Interviewer: The target is UniProt protein Q9C0Y8: MSASHPGILHEYTERLVAFELVGKSNVTLTSNVTRSLLLFVGGLGDGLLTVPYVQELVNPLDEIGWSIVQVQTQSSYIGWGTGSLKRDDEDLHKAVDYFLHIGGADFSTRKIVLMGHSTGSQNVLYYLTQSILPNYLIAGIAQAPVSDREAAYQFNGKEKTKELVDWVKAEYLDKGLGNDVLPRSKVENFFGEVPTSANRCIDLTDVRGNDDFFSSDLSADDFAKTFGNLKEISGSTAHSQLILLMSERDEFVSPSTDKAQLLNRFRESIRPTTSNSSLSGIIPGATHNVGPKSSPEALKWLINQLITALRSFIDQ

The starting binder is a nanobody: EVQLVESGGGLVQPGGSLRLSCAASGFTFSDYYMAWYRQAPGKGRELVALISYGGETNYADSVKGRFTISRDNAKNTLYLQMNSLRPEDTAVYYCARGVLSLQRHEEYDYWGQGTLVTVSS

Backbone model:
Amino acid sequence: MSASHPGILHEYTERLVAFELVGKSNVTLTSNVTRSLLLFVGGLGDGLLTVPYVQELVNPLDEIGWSIVQVQTQSSYIGWGTGSLKRDDEDLHKAVDYFLHIGGADFSTRKIVLMGHSTGSQNVLYYLTQSILPNYLIAGIAQAPVSDREAAYQFNGKEKTKELVDWVKAEYLDKGLGNDVLPRSKVENFFGEVPTSANRCIDLTDVRGNDDFFSSDLSADDFAKTFGNLKEISGSTAHSQLILLMSERDEFVSPSTDKAQLLNRFRESIRPTTSNSSLSGIIPGATHNVGPKSSPEALKWLINQLITALRSFIDQ
Amino acid sequence: EVQLVESGGGLVQPGGSLRLSCAASGFTFSDYYMAWYRQAPGKGRELVALISYGGETNYADSVKGRFTISRDNAKNTLYLQMNSLRPEDTAVYYCARGVLSLQRHEEYDYWGQGTLVTVSS
């Protein structure tokens, strides 16, 4: 039901906010002590407090000197339908820049980890592969790195999805109307009531569309262009770690998909190889967002993996 | 207005077969993915099989190779052919209309009343 959540609402750029939840210590990113952050971005339709496990992370992270911060982007809630990974990336860079500059000079040892759920996983991978990374951004975590295209194949059918893609290309993209919102009657079975541009539809549902990072039918060469292209941290010889956490019972993944094999294919493609974290894995008993239908052990497992990772980054 | 009416349940011996039907009305059947769920006494509902509106099928491991989901869009009917039935297949079987939402976790918006399948000596 409704509740109050103590925290600090940061306006990191005009009209966009990030919510830092406060744990039992009452220490925040504005306190006069060194403190690191897990910057969290949700998937399609998500916004502040919509991913159920985020609240459960507050006190475990607090105990090791980390804040969890939920970022709102222009794509939050229904805004994703007319957005893009590029626009999301621009918002996330502004959020990271903000958190690198709050506080005094004593915050120069602050560590930042970018974590994404679902489509937020595409945001993480995109962020890590586009340009030299900001100082102190030491890892990305992708929870439920799921193919939107293969989910559409599962629920709408492969041929119906191809028909939509072909129609959108012919009637919109080929006519220079990529930013136009598609008629609801053509897309409601794919995207529901969310206003969706032609470009966004193609990004999500076309083979090798701009969001198409995690499909099981992609080749090793496809994965080399993304997983194989992690960028260096500015001013350092180190590279960010990439941690991949699949949900064992993910309802958006076809039952015919071998998750362990797919995860291994992603991990084998990671370059530099030193960014391939041994903490990647499959969350036992977890649904897509590790919600209440998950086994009781799922959340505990997730917390343990995150704490293990974040502790290791404190020593660096 | 949306109606899903299951039929074809009954008592069958282990190793037997049954064919369930779900008659759909009140919507454009061919535009939706459809599923069969089952619920044993004292248990939650579990997925048995699903079929996309384009005809692609997916099965729970427990029924793979024994059950076949199919649809006849001209008759607005969903089917479940159940072969090599076992006592653990005893349940109420439900037909469900699927809705896809990439931002939602709720997958089905309408359910039938259910049909009882009992597998017993």
């Amino acid at each position: 039901m409704s509740a109050s959540h103590p925290g600090i609402l940061h306006e990191y750029t005009e009209r966009l906010v990030a919510f830092e939840l406060v744990g039992k210590s009452n220490v925040t990113l504005t306190s006069n002590v060194t403190r690191s952050l897990l910057l969290f971005v949700g998937g399609l339709g998500d916004g502040l407090l919509t991913v159920p496990y985020v609240q459960e992370l507050v006190n475990p992270l607090d105990e090791i000197g980390w804040s969890i911060v939920q970022v709102q982007t222009q794509s939050s809630y229904i805004g994703w339908g007319t957005g893009s990974l590029k626009r999301d990336d621009e918002d996330l860079h502004k959020a990271v820049d903000y958190f690198l500059h709050i506080g005094g000079a004593d915050f120069s040892t602050r560590k930042i980890v970018l974590m994404g759920h679902s489509t937020g996983s595409q945001n993480v991978l995109y962020y890590l592969t586009q340009s030299i990374l900001p100082n102190y951004l030491i890892a990305g975590i992708a929870q439920a790195p799921v193919s939107d295209r293969e989910a559409a194949y599962q629920f709408n059918g492969k041929e119906k999805t191809k028909e939509l893609v072909d129609w959108v290309k012919a009637e919109y993209l080929d006519k220079g109307l990529g930013n136009d919102v598609l008629p609801r009657s053509k897309v409601e079975n794919f995207f529901g009531e969310v206003p969706t541009s032609a470009n966004r539809c193609i990004d999500l549902t076309d083979v090798r569309g701009n969001d198409d990072f995690f499909s099981s039918d992609l080749s090793a060469d496809d994965f080399a262009k993304t997983f194989g292209n992690l960028k260096e941290i500015s001013g350092s010889t180190a590279h960010s770690q990439l941690i991949l956490l699949m949900s064992e019972r993910d309802e958006f993944v076809s039952p015919s998909t071998d998750k362990a094999q797919l995860l291994n294919r992603f991990r084998e493609s990671i370059r530099p190889t030193t960014s391939n974290s041994s903490l990647s894995g499959i969350i036992p008993g977890a649904t897509h967002n590790v919600g209440p239908k998950s086994s009781p052990e799922a959340l505990k497992w997730l917390i343990n993996q995150l704490i293990t990772a974040l502790r290791s980054f404190i020593d660096q | 207005e949306v109606q899903l009416v299951e039929s074809g349940g009954g008592l069958v011996q282990p190793g037997g077969s049954l064919r369930l039907s779900c008659a759909a009305s009140g919507f454009t059947f061919s535009d939706y993915y459809m599923a069969w769920y089952r619920q044993a006494p004292g248990k939650g509902r579990e997925l048995v099989a699903l079929i996309s509106y384009g005809g692609e099928t997916n099965y729970a491991d427990s029924v793979k190779g024994r059950f076949t989901i199919s649809r006849d869009n001209a008759k607005n009917t969903l089917y479940l052919q159940m072969n090599s039935l076992r006592p653990e297949d005893t349940a109420v079987y439900y037909c469900a209309r699927g809705v896809l939402s990439l931002q939602r976790h709720e997958e089905y918006d309408y359910w039938g009343q259910g049909t009882l399948v009992t597998v017993s000596s």

Where is the site?

Designer: It spans a largely helical stretch of the target from D148 to K160, loops around F191 and F252, and a patch including L44, G45 and W80. Numbering is sequential along each chain, not by an antibody scheme. All structures and outcomes here are computed, with no experimental confirmation.

Interviewer: Does predicted binding rise after L100M, in the binder's CDR3?

Designer: No, it stays about flat. The starting design has no reliable pose for comparing contacts. Methionine rests against target F155, E251 and F252, but the start remains the current lead.

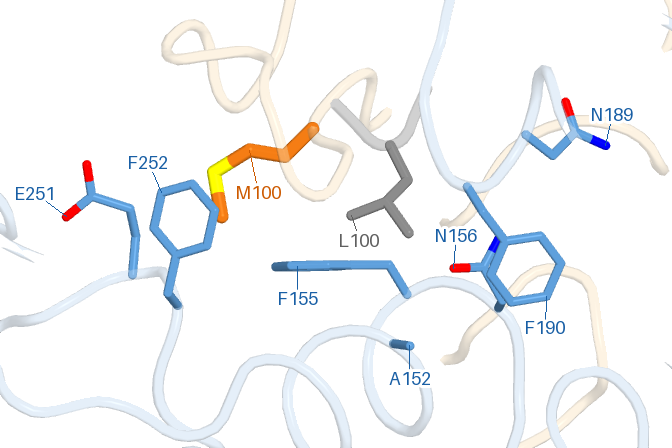
L100M near target F155, E251 and F252, with the old side chain gray, the new one orange and target residues blue. Here and below, any dashes link polar atoms that lie close in one sampled model; the description keeps to bonds found in a majority of the models.

Interviewer: Does Y53F, in CDR2, leave binding intact?

Designer: No, it is predicted to impair binding and is dropped. The ring loses its hydroxyl, but neither version is placed reliably, so contacts cannot explain the result.

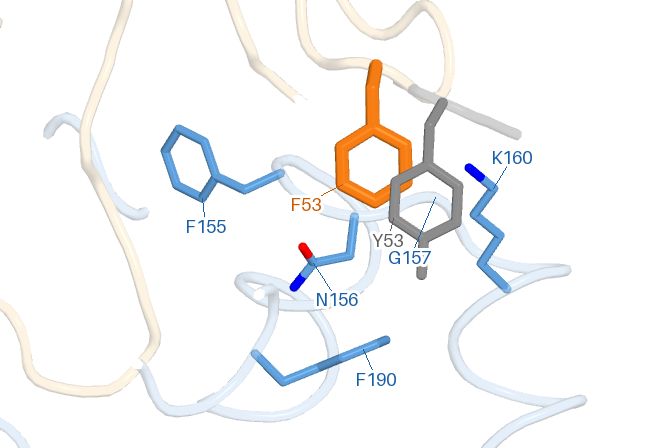
Y53F near target F155, N156 and K160.

Interviewer: Compared with the current lead, does L100F improve binding?

Designer: Yes, predicted binding improves. Where leucine gives no dependable pose, phenylalanine nestles against target A151, A152, F155, N156 and F252. A broad, rigid ring probably fills this mostly nonpolar patch better than leucine or methionine. This becomes the current lead.

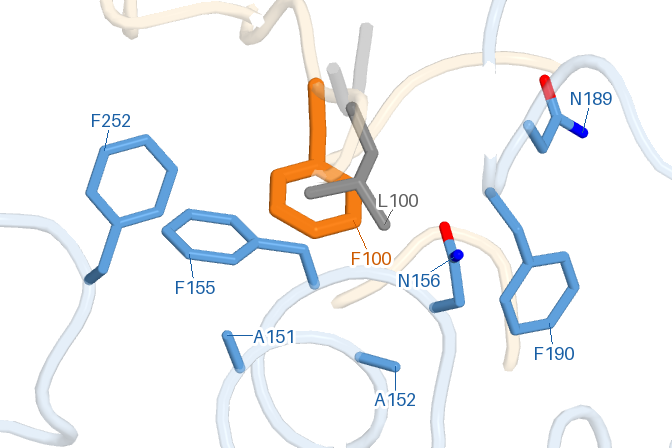
L100F near target A151, A152, F155 and F252.

Interviewer: Does the variant with L50V in CDR2 and R104V in CDR3 bind more tightly?

Designer: No, modelled binding is weaker, and neither change is kept. Binder L50 lies against target Q154 and F155, whereas the shorter valine makes no lasting contact. Position 104 only grazes target F252 either way. Lost reach at 50 may matter, but the changes come together and the pose shifts.

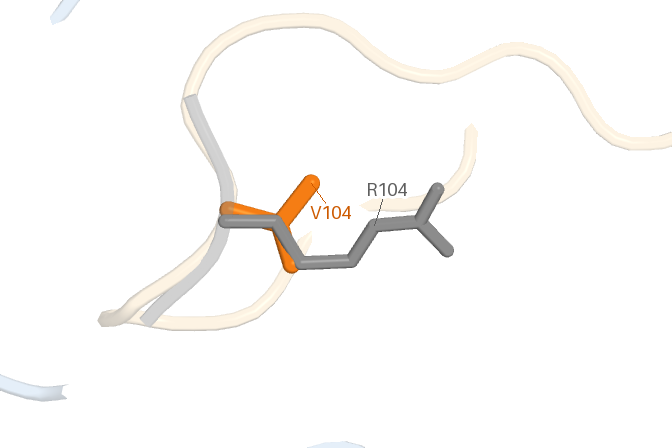
R104V, with no target residue close enough to be drawn.

Interviewer: Does binding rise after L50R and Y53S, with E106S in CDR3?

Designer: Yes, it is predicted to rise, and all three enter the current lead. Arginine keeps leucine's contact with target F155 and adds a hydrogen bond to Q154. Binder S53 trades tyrosine's packing against target N156, K160 and N189 for hydrogen bonds to the backbone of F155 and N156. Binder S106 meets target F252, where glutamate has no steady partner. Any of the three could contribute.

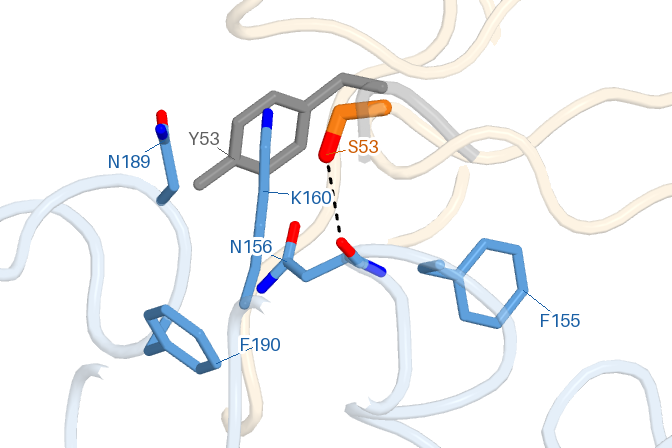
Y53S near target F155, N156 and K160.

Interviewer: Do G54T in CDR2 and H105S in CDR3 leave binding intact?

Designer: No, they impair computed binding and are dropped. Threonine leans on target G157, which glycine only brushes, while position 105 skims target F252 as before. Elsewhere, binder F100 loses target N156 and binder Q103 loses its packing against target W80. Glycine's flexibility may suit CDR2, though the pair cannot establish that.

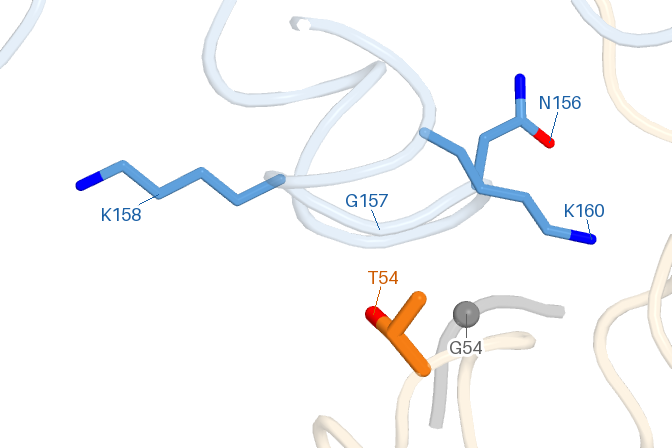
G54T near target N156 and G157.

Interviewer: Against the current lead, do S53F and S106E improve binding?

Designer: No, predicted binding declines sharply, so both serines stay. Phenylalanine lies against target N156, K160 and N189 but gives up serine's hydrogen bonds to the target backbone. Glutamate keeps contact with target F252 and adds F155 and E251, bringing two negative charges close. Lost bonds and repulsion are both plausible causes.

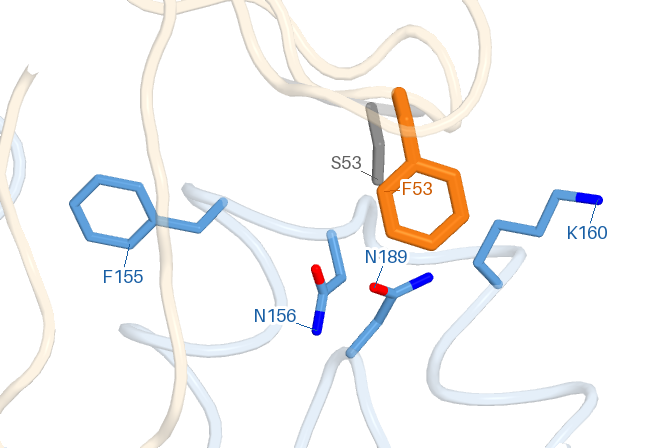
S53F near target N156, K160 and N189.

Interviewer: Does pairing E56D in CDR2 with H105S give tighter binding?

Designer: No, expected binding is weaker, and the current lead stands. Binder E56 hydrogen bonds to the backbone of target K158; aspartate, one carbon shorter, merely grazes target Y153. Binder S105 makes fuller contact than histidine, against target E251 and F252, but binder R50 loses its bond to target Q154. The added packing may not repay the lost bonds.

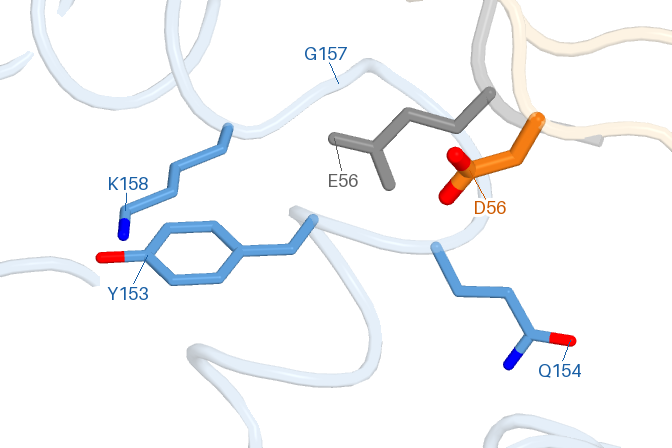
E56D near target Y153 and K158.

Interviewer: Does binding rise after R50L, G54M and S106E?

Designer: No, it falls steeply in the prediction, and none is kept. The pose shifts. Position 50 lets go of target Q154 and F155, position 106 leaves target F252, and methionine, like glycine, hardly reaches the target. Binder S53 also loses its bond to the backbone of target N156. No single change can be blamed.

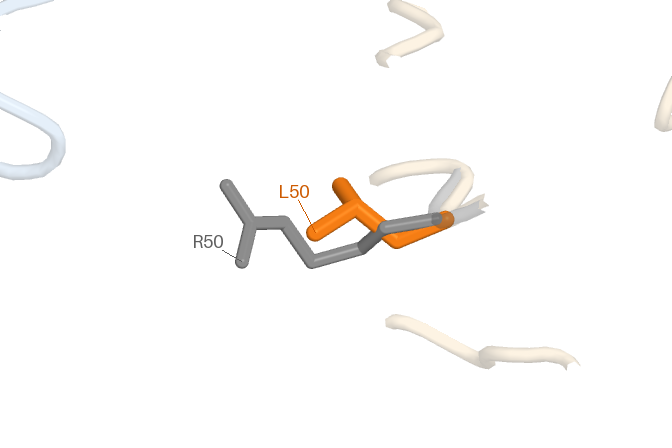
R50L, with the old binder laid onto the new pose and no target residue close enough to be drawn.

Interviewer: Do N58Y in CDR2 and H105G leave binding intact?

Designer: Yes, and they are predicted to improve it, making this the current lead. Tyrosine sits against target P255, as asparagine does, and aromatic rings often pair well with proline. Glycine, like histidine, only brushes target F252, but may let CDR3 settle differently. Binder F100 and Q103 actually lose some packing, so the contacts do not clearly explain the gain.

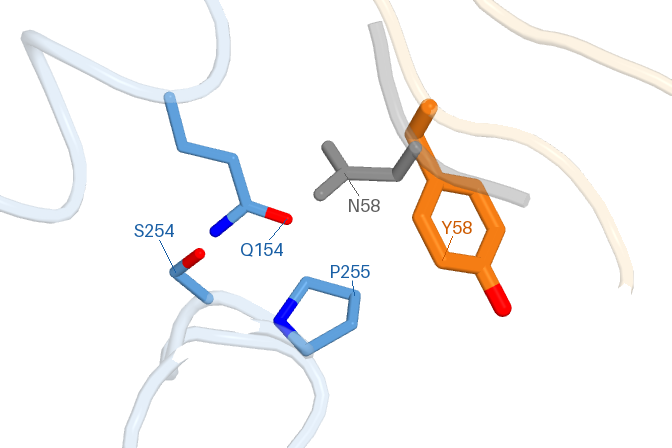
N58Y near target Q154, S254 and P255.

Interviewer: Compared with that design, does F100S improve binding?

Designer: No, modelled binding declines greatly, so phenylalanine stays. Serine still touches target F155 and bonds to the backbone of N189, but abandons A151 and A152. Binder Y33 and S52 also come away from target F155. This single change suggests that a hydrogen bond cannot replace the ring's nonpolar bulk here.

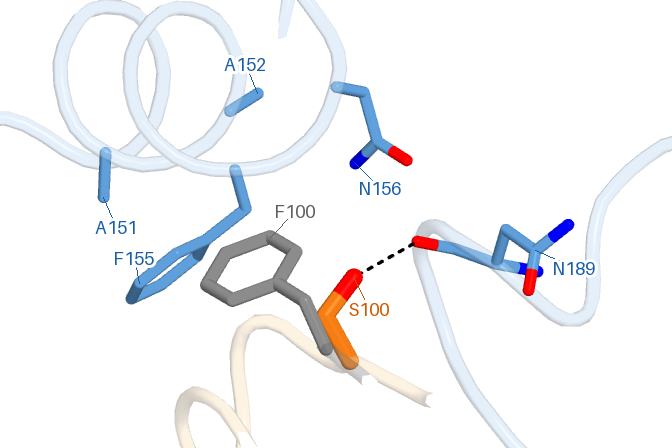
F100S near target A151, A152, F155 and N189.

Interviewer: Does the S101Y variant, in CDR3, bind more tightly?

Designer: No, predicted binding is weaker, and serine stays. Tyrosine keeps the contact with target F191 and adds G192, but its neighbors' contacts change. Despite other gains, binder F100 loses target A152, and binder Q103 loses its bond to the backbone of target G45. The extra bulk may disturb how the loop sits.

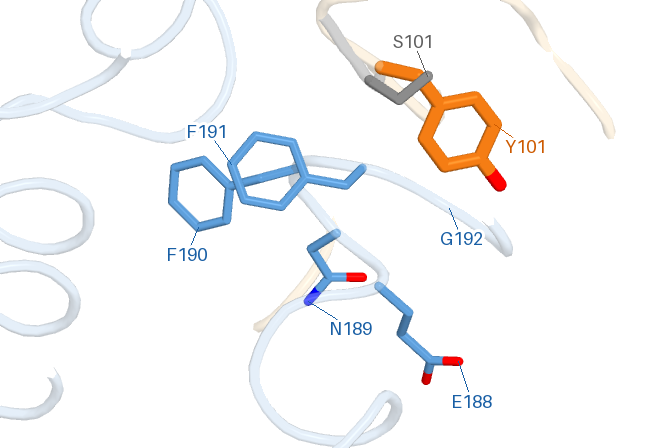
S101Y near target F191 and G192.

Interviewer: Does binding rise after S52K and Y58N, both in CDR2?

Designer: No, computed binding falls sharply, and both are dropped. Where serine touches only target F155, lysine also reaches Y153 and Q154, bonding to the latter's backbone. However, binder G54 loses its backbone bond with target N156, and two CDR1 hydrogen bonds go. Asparagine still meets target P255. Crowding at 52, losing the ring at 58, or both could be responsible.

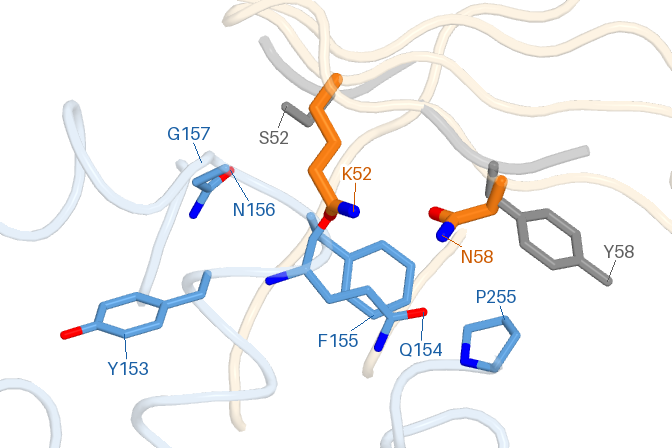
S52K and Y58N near target Y153, Q154, F155 and P255.

Interviewer: Do R50M in CDR2 and Q103I in CDR3 leave binding intact?

Designer: No, they severely impair predicted binding and are not kept. Methionine retains target F155 but lacks arginine's bond to Q154. Isoleucine rests against target L44, W80 and F191, giving up glutamine's bonds to W80 and the G45 backbone. Both remove polar groups, suggesting that packing alone is insufficient at one or both positions.

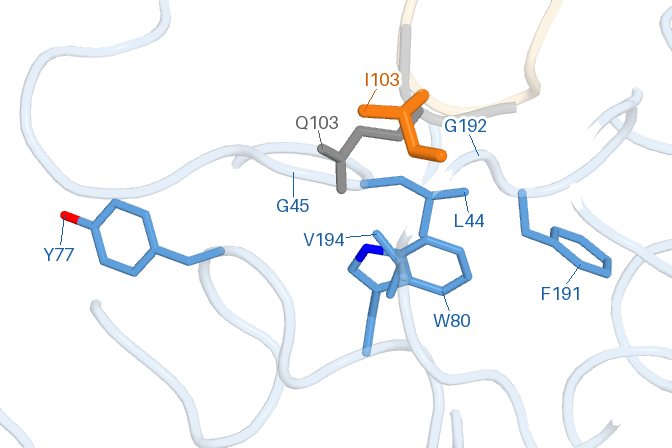
Q103I near target L44, G45, W80 and F191.

Interviewer: Which design ranks highest overall?

Designer: The one carrying L50R, Y53S, N58Y, L100F, H105G and E106S: EVQLVESGGGLVQPGGSLRLSCAASGFTFSDYYMAWYRQAPGKGRELVARISSGGETYYADSVKGRFTISRDNAKNTLYLQMNSLRPEDTAVYYCARGVFSLQRGSEYDYWGQGTLVTVSS

Its predicted binding is far better than the start's, with moderate confidence in the interface.

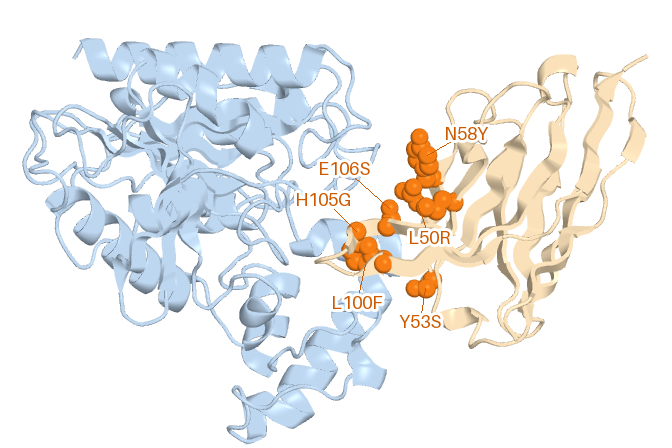
The whole final complex, with the target pale blue, the binder pale orange and side chains that differ from the start as orange spheres.

Interviewer: What does this target want from a binder?

Designer: The predictions favor surrounding target F155 with binder Y33, R50, S52, F100 and S106. The clearest preference is for an aromatic ring at 100, beside a small residue at 101. Binder L102, never varied, adds packing against target F191 and L204 and a backbone bond to F190.

Less certainly, since these changes come in groups, they favor long hydrogen-bonding side chains at 50, 56 and 103, an aromatic at 58, glycine at 105, and small residues at 52 to 54, where CDR2 bonds to the target backbone. They argue against bulk in that stretch, a negative charge at 106 near target E251, and trading hydrogen bonds for extra packing.